# Reading a Minibinder Interface on a Kribbella Cupin, Mutant by Mutant

One arginine stood out at this site: it was the only charged residue in a patch otherwise made mostly of greasy side chains. The patch belonged to the target, a quercetin dioxygenase-like cupin family protein from *Kribbella shirazensis*, shown here perhaps as a single domain. The binder was a 92-residue minibinder. Every structure and every effect on binding below was computed, presumably a reasonable guess from a structure prediction model and not a measured result.

Target: MTDVATRAFGERMDLESALPAVIRALPAASSVVTAHKLKAAGCDVLFVAAAAGTELPRHDHDTQNATVIISGGMVLVTDQGERRYGPGEWYQTRPGEMHALRFDADTVQIELRFVQP

Starting binder: MSEEERRERRIRRYLRFAAALYPTLREVLEDEEEFEEDEDEGLLEEIVSEDFEEAFEELREEGGDDEEAAERRLERFRRRLRRRLRERRRRQ

Backbone model:
Amino acid sequence: MTDVATRAFGERMDLESALPAVIRALPAASSVVTAHKLKAAGCDVLFVAAAAGTELPRHDHDTQNATVIISGGMVLVTDQGERRYGPGEWYQTRPGEMHALRFDADTVQIELRFVQP
Amino acid sequence: MSEEERRERRIRRYLRFAAALYPTLREVLEDEEEFEEDEDEGLLEEIVSEDFEEAFEELREEGGDDEEAAERRLERFRRRLRRRLRERRRRQ
Repeated sequence: MTDVATRAFGERMDLESALPAVIRALPAASSVVTAHKLKAAGCDVLFVAAAAGTELPRHDHDTQNATVIISGGMVLVTDQGERRYGPGEWYQTRPGEMHALRFDADTVQIELRFVQP
Repeated sequence: MSEEERRERRIRRYLRFAAALYPTLREVLEDEEEFEEDEDEGLLEEIVSEDFEEAFEELREEGGDDEEAAERRLERFRRRLRRRLRERRRRQ
């Protein structure tokens, strides 16, 4: 999947206004969505803005991840089914757990990646 | 308590702080007079390298998983951030 494919159609989000300036000063962390990363002890913190219609294909990772939705919403797709998460809701993905994401609205979310127990 | 339970409680502490982080940043940054995003890049870099890291380091400790503890952590972060902003203005 490429950056072009994930940006292709639909509404364009004003991503500079979606994240505060102090967050935008952090290093960029993705070519698929707008994401900025803070490296903290034992955890990476990603501040993410994604346009409606963005899809992340099925994948896994070696980290324990947890994500909270600040605004907008998305559908998490796992081998157990699909579930939508909206503002104030959160979910986890465990190491090795295959999942995909579909954003059905312009979304701001915070993703935590725990690199050590 | 099991290792799995300990991990889940830590994740919950981080999520509570993360969920409150955006409104807290907006509150503090909007309250400061004459704050200009482009003109305050050095200050923003200090906030990122010091205040965020310290706040997230505090979240690694076990215990204090209730709402009151979460509010106290957020209030400490808020106070530290406001102090940093006021100190930077005095030095400029």

The arginine was target R94, which the binder's E8 met with a salt bridge while also hydrogen-bonding to target Q92. Most other contacts were greasy. From helix 1, binder Y14, L15, A18, L21, Y22 and L25 lay along the target's strands and the loop at L19 and P20. From helix 2, L44, V48, F52 and F56 covered V22, L38, A40 and V45. Each mutant below was built on the parent, meaning the best design so far.

## 1. E8→D, L25→A, R26→I

Mutant 1 carried E8→D, L25→A and R26→I, and its predicted affinity was flagged down; the parent stayed. In the parent, E8 held Q92 and R94, L25 touched I23, and R26 hydrogen-bonded to the backbone of S17 and lay against P20. The model could not place the new side chains reliably. Alanine's smaller size may have cost contact at I23, but the three mutations were not separated.

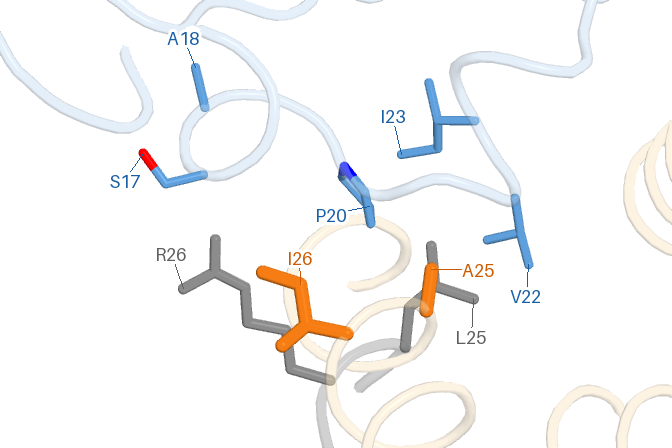
Close-up of R26→I and L25→A near target S17, P20, V22 and I23, with the old side chains gray, the new ones orange and the target blue. The close-ups each come from a single predicted structure, whose polar contacts are dashed; the text goes by what most predictions agree on, which may be fewer bonds.

## 2. Y22→K

The change was Y22→K, and its predicted effect was a much looser hold on the target, so the parent stayed. On helix 1, Y22 had nestled among target L19, P20, I70, V108 and I110. No trustworthy position emerged for K22. A likely reason is that a positively charged lysine suits such greasy surroundings poorly.

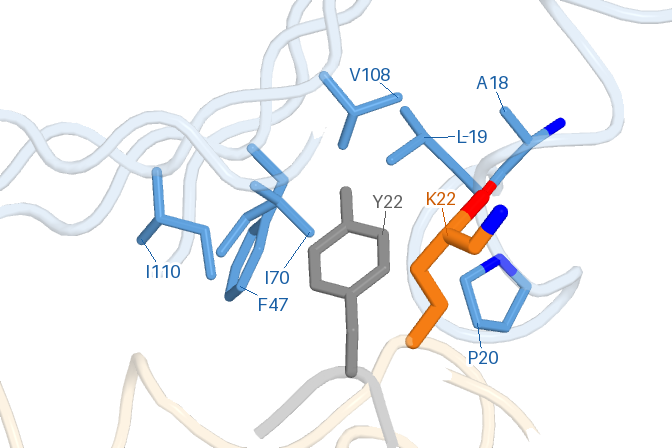
Close-up of Y22→K beside target L19, P20, F47, I70, V108 and I110.

## 3. Y14→V

Y14→V was a probable impairment on the target, of plain size, and the parent stayed. The helix 1 tyrosine had rested on target C43, L112 and F114; the valine kept only L112. Nearby, binder A18 also lost I110. Valine is smaller and has no aromatic ring, which probably left C43 and F114 less well covered.

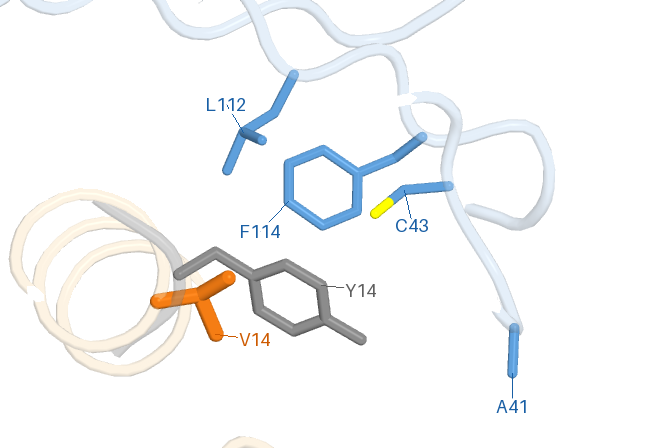
Close-up of Y14→V with target A41, C43, L112 and F114.

## 4. R10→K, Y22→F, R26→E

Once R10→K, Y22→F and R26→E were introduced, the binder became a far tighter one by prediction, and all three mutations passed into the new parent. K10 settled on target F114, which R10 had only grazed. F22 kept L19, P20, V108 and I110, gained I23 and F47, and let go of I70. E26 gave up R26's contacts with S17 and P20. Elsewhere, L25 gained P20 and L44 gained A25. Phenylalanine keeps the ring but drops the polar hydroxyl, which may suit greasy neighbors, though the gain cannot be assigned to any one mutation.

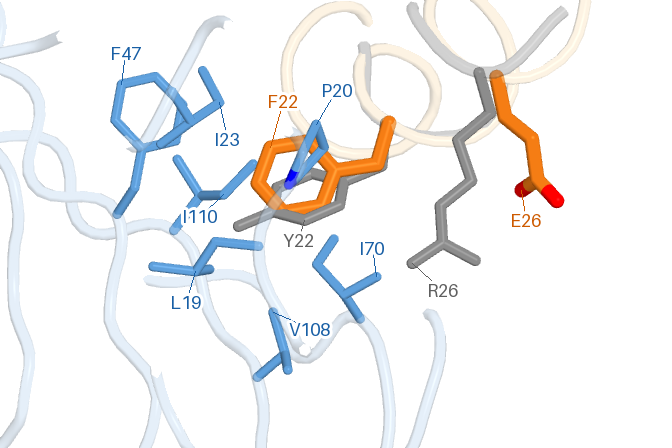
Close-up of Y22→F and R26→E around target L19, P20, I23, F47, I70, V108 and I110.

## 5. F56→L

Against the running best, F56→L was predicted to be far weaker, and the parent stayed. On helix 2, F56 had covered target L38, A40 and V45; L56 made only marginal contact with A40 and C43. Some contacts appeared elsewhere, including E45 on L26, while K10 lost F114 and I11 lost Q92. Leucine is greasy too, so the missing bulk and aromatic ring are the likelier explanation.

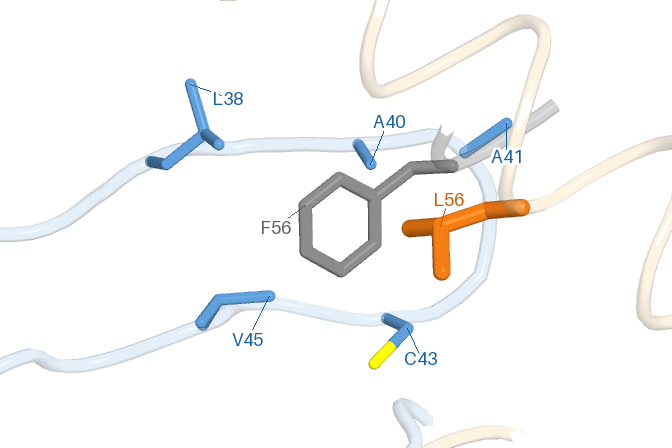
Close-up of F56→L with target L38, A40, A41, C43 and V45.

## 6. L44→F

The predicted outcome of L44→F was a plain gain in binding to the target, and F44 joined the parent. On helix 2, L44 had touched target V22 and A25; F44 kept both and added A21. Binder F56 also reached A41, although F52 lost V22. The larger aromatic side chain probably covered more of this greasy surface.

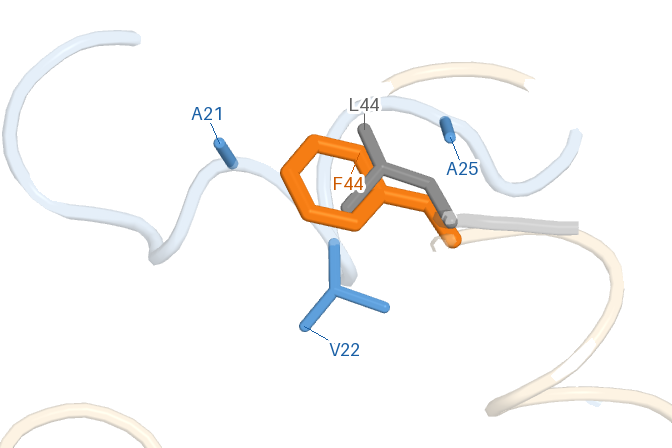
Close-up of L44→F against target A21, V22 and A25.

## 7. Y14→H, A18→S, A19→Y

Mutant 7 combined Y14→H, A18→S and A19→Y, and its predicted affinity was flagged sharply down; the parent stayed. In the current parent, Y14's side chain hydrogen-bonded to the backbone of target A41 and lay on C43 and F114. H14 touched L112 instead. S18 kept I110, and Y19 gained firm contact with V68, I70 and G88. Those gains did not rescue the mutant. Losing Y14's contacts may have contributed, but the mutations came as a set.

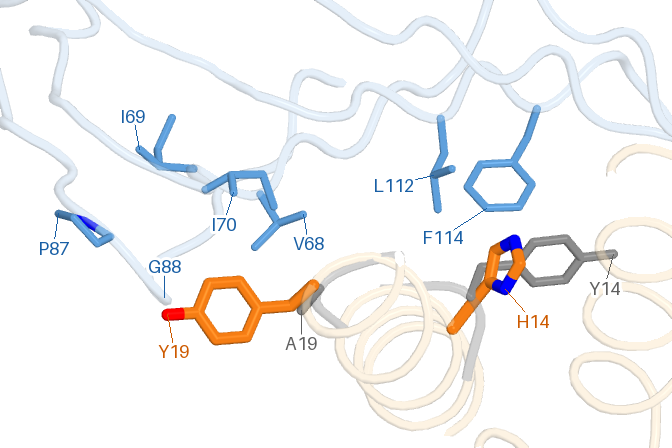
Close-up of Y14→H and A19→Y near target V68, I70, G88, L112 and F114.

## 8. Y14→M, V48→L, S49→T

The change was Y14→M, V48→L and S49→T, with a much looser predicted hold on the target; the parent stayed. M14 lost the hydrogen bond to A41 and the contacts with C43 and F114, touching L112 instead. On helix 2, L48 moved from target L26 to L38, and T49 merely grazed L38 and K39. The whole pose shifted, and E8 lost its hydrogen bond to Q92. Methionine cannot replace tyrosine's hydroxyl, but the shift prevents blaming one mutation.

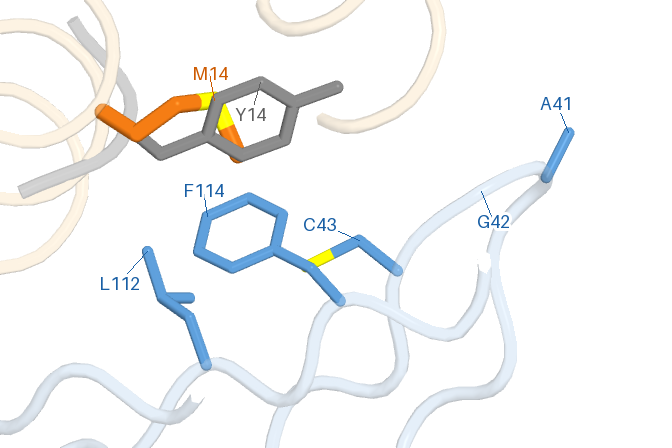
Close-up of Y14→M with target A41, G42, C43, L112 and F114.

## 9. D31→E

D31→E was a probable wash on the target, so the parent stayed. Neither D31 nor E31, on helix 1, held any steady contact with the target. Both side chains are negatively charged and differ by a single carbon in length, so little change was to be expected.

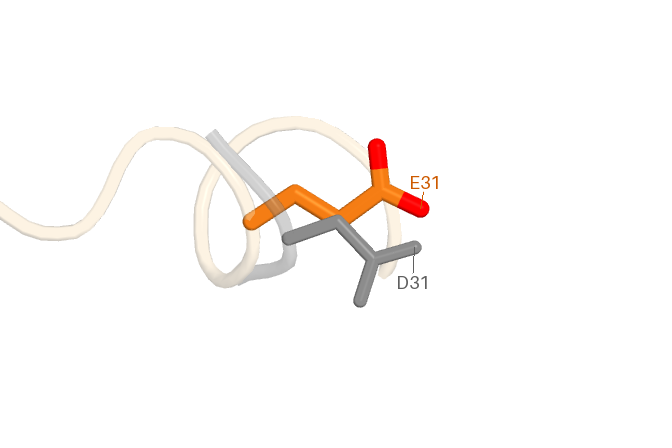
Close-up of D31→E, with no target residue close enough to be drawn.

## 10. E39→V, L43→P, F56→L

Once E39→V, L43→P and F56→L were introduced, the binder became a far weaker one by prediction, and the parent stayed. E39 and L43 had no steady target contacts, whereas F56 covered target L38, A40, A41 and V45. None of the new side chains was placed reliably. Proline tends to disrupt helices, a plausible problem on helix 2, and F56→L alone had already scored far worse in an earlier parent. Their shares here remain unknown.

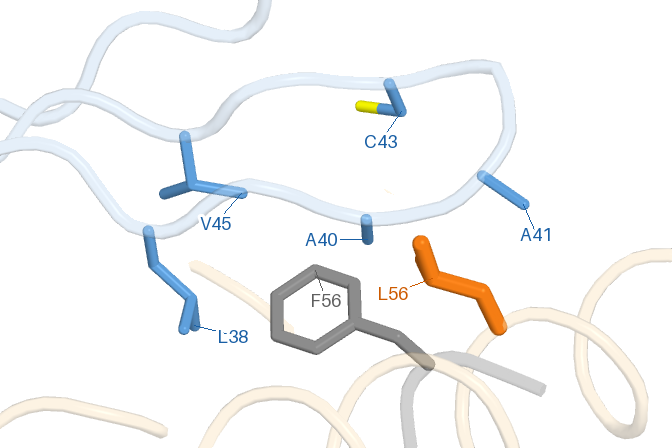
Close-up of the F56→L mutation with target L38, A40, A41, C43 and V45.

## 11. T24→I, L29→E, S49→T

Against the running best, T24→I, L29→E and S49→T together were predicted to be far weaker, and the parent stayed. None of the three original residues had steady target contacts. E29 gained P20 and A21, including a hydrogen bond to A21's backbone, and T49 reached L38. Meanwhile, Y14 lost A41 and C43, and I11 lost Q92. The new local contacts evidently did not compensate, but the contacts alone cannot say which mutation did the harm.

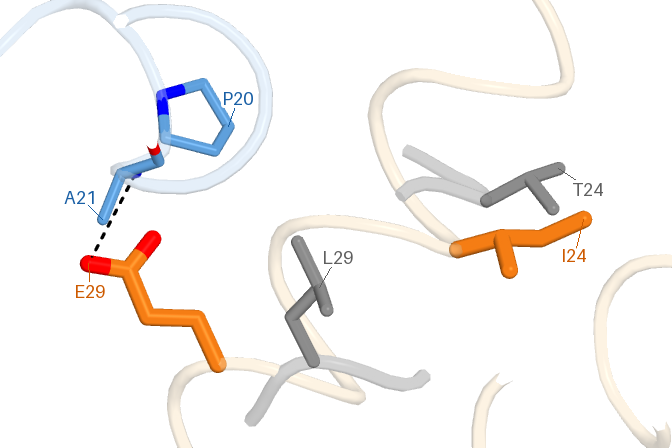
Close-up of L29→E and T24→I near target P20 and A21, with the old binder laid onto the new pose.

## 12. F22→N, E57→L, R60→Y

The predicted outcome of F22→N, E57→L and R60→Y was a large loss of binding to the target, and the parent stayed. F22 had filled the space among target L19, P20, I23, F47, V108 and I110; on helix 2, E57 touched A41, and R60 touched A41 and G42. The replacements had no dependable positions. Asparagine is small and polar, a likely mismatch for F22's greasy surroundings, though the other two mutations may have mattered.

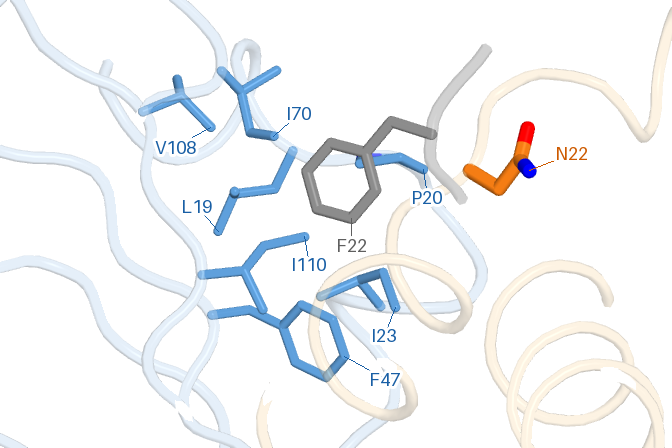
Close-up of F22→N with target L19, P20, I23, F47, I70, V108 and I110, the mutant laid onto the earlier design's pose.

## 13. F44→V, F56→I, R60→M

Mutant 13 carried F44→V, F56→I and R60→M, and its predicted affinity was flagged sharply down; the parent stayed. The mutations put at risk F44's contacts with target A21, V22 and A25, F56's with L38, A40, A41 and V45, and R60's with A41 and G42. The new positions were uncertain. Two aromatic rings were exchanged for smaller side chains, a probable loss of coverage, but the effects were not separated.

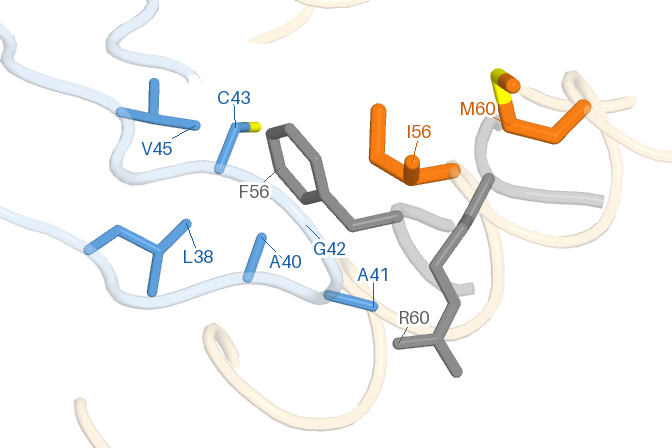
Close-up of F56→I and R60→M with target L38, A40, A41, G42, C43 and V45.

## 14. L25→I

The change was L25→I, and the predicted hold on the target was looser, by a plain margin; the parent stayed. L25 had touched target V22 and I23, while I25 kept only V22. Binder F56 also lost A41. The two side chains are equally greasy and equal in size, so their different branching probably mattered.

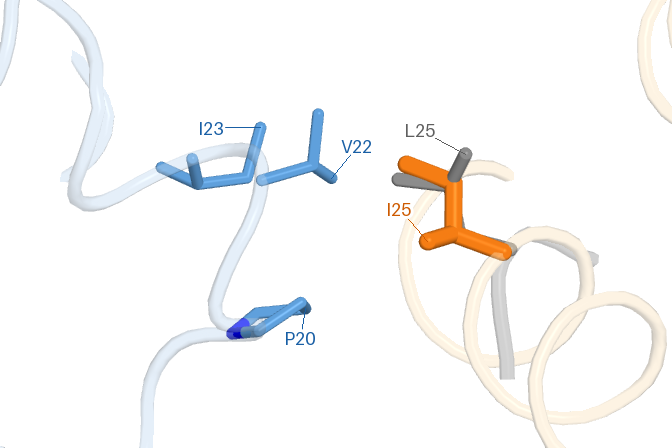
Close-up of L25→I near target P20, V22 and I23.

## 15. E8→L, L15→V, F22→Y

E8→L, L15→V and F22→Y were together a probable wash on the target, and the parent stayed. L8 gave up the hydrogen bond to Q92, and V15 kept V68 and W90 but lost A66 and L112. Y22 kept every F22 contact except L19. Elsewhere I11 gained W90 while Y14 lost its hydrogen bond to A41. Tyrosine keeps the aromatic ring, which may explain its tolerance, but offsetting effects could hide in a triple mutant.

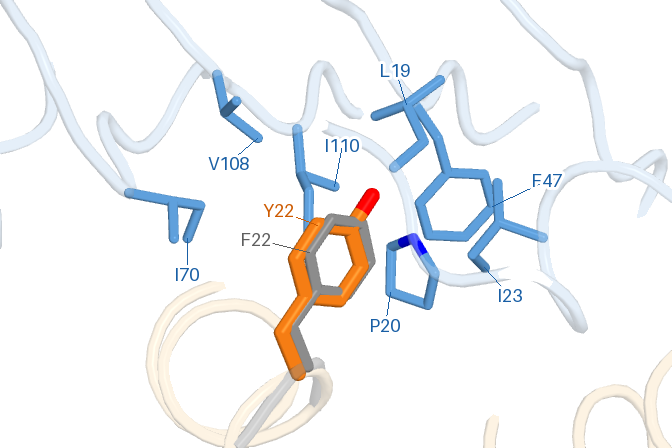
Close-up of F22→Y with target L19, P20, I23, F47, I70, V108 and I110.

## 16. L29→E

Once L29→E was introduced, the binder became a far weaker one by prediction, and the parent stayed. L29, on helix 1, had no steady target contact in this parent, and E29 could not be placed with confidence. The mutation exchanged a greasy side chain for a negatively charged one, but the contacts do not explain so large a loss.

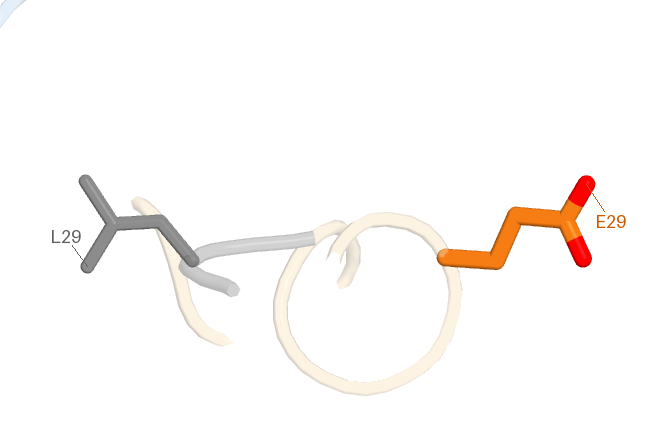
Close-up of L29→E, the mutant laid onto the earlier design's pose, with no target residue close enough to be drawn.

## 17. E4→T, A19→L, F22→A

Against the running best, E4→T, A19→L and F22→A together were predicted to be far weaker, and the parent stayed. E4 had formed a salt bridge with target R94, A19 had grazed V68 and I70, and F22 had filled its greasy site. None of the new side chains settled reliably. Threonine carries no charge to pair with R94, and alanine is much smaller than phenylalanine; either could have contributed.

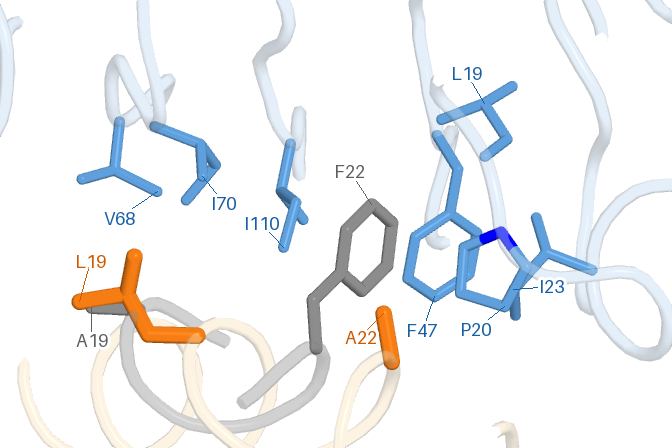
Close-up of F22→A and A19→L with target L19, P20, I23, F47, V68, I70 and I110.

## The best design and what this target wants

The best design was the parent set by mutant 6, carrying R10→K, Y22→F, R26→E and L44→F. It was predicted to bind far better than the start.

Final binder: MSEEERRERKIRRYLRFAAALFPTLEEVLEDEEEFEEDEDEGLFEEIVSEDFEEAFEELREEGGDDEEAAERRLERFRRRLRRRLRERRRRQ

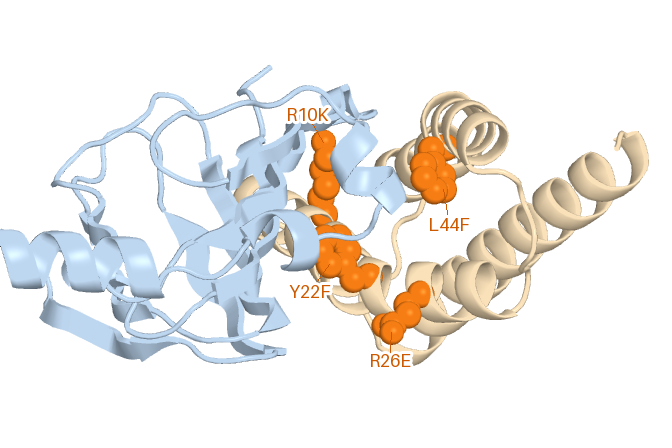
The whole final complex, with the target pale blue, the binder pale orange and the side chains that differ from the start shown as orange spheres.

The predictions favored a broad greasy interface with aromatic side chains at key points. Position 22 favored a ring among target L19, P20, I23, F47, V108 and I110: lysine alone was far worse, and asparagine and alanine failed in combinations, while tyrosine was tolerated in one. Position 56 favored phenylalanine over L38, A40 and V45, since leucine alone cost much. Position 44 gained from phenylalanine over A21, V22 and A25.

Position 14 favored tyrosine, which could meet C43 and F114 and hydrogen-bond to A41's backbone; valine alone was worse. Position 25 favored leucine against V22 and I23, with isoleucine a poorer fit. Position 29 was best left greasy, for reasons the contacts did not show.

At the charged edge, a negative side chain at position 4 suited R94, though its value was never isolated. The hydrogen bond from E8 to Q92 may be dispensable, since its loss came within a neutral triple mutant. The predictions advise against placing charge in the greasy center, trimming the aromatic residues, or counting new contacts as proof of a better binder.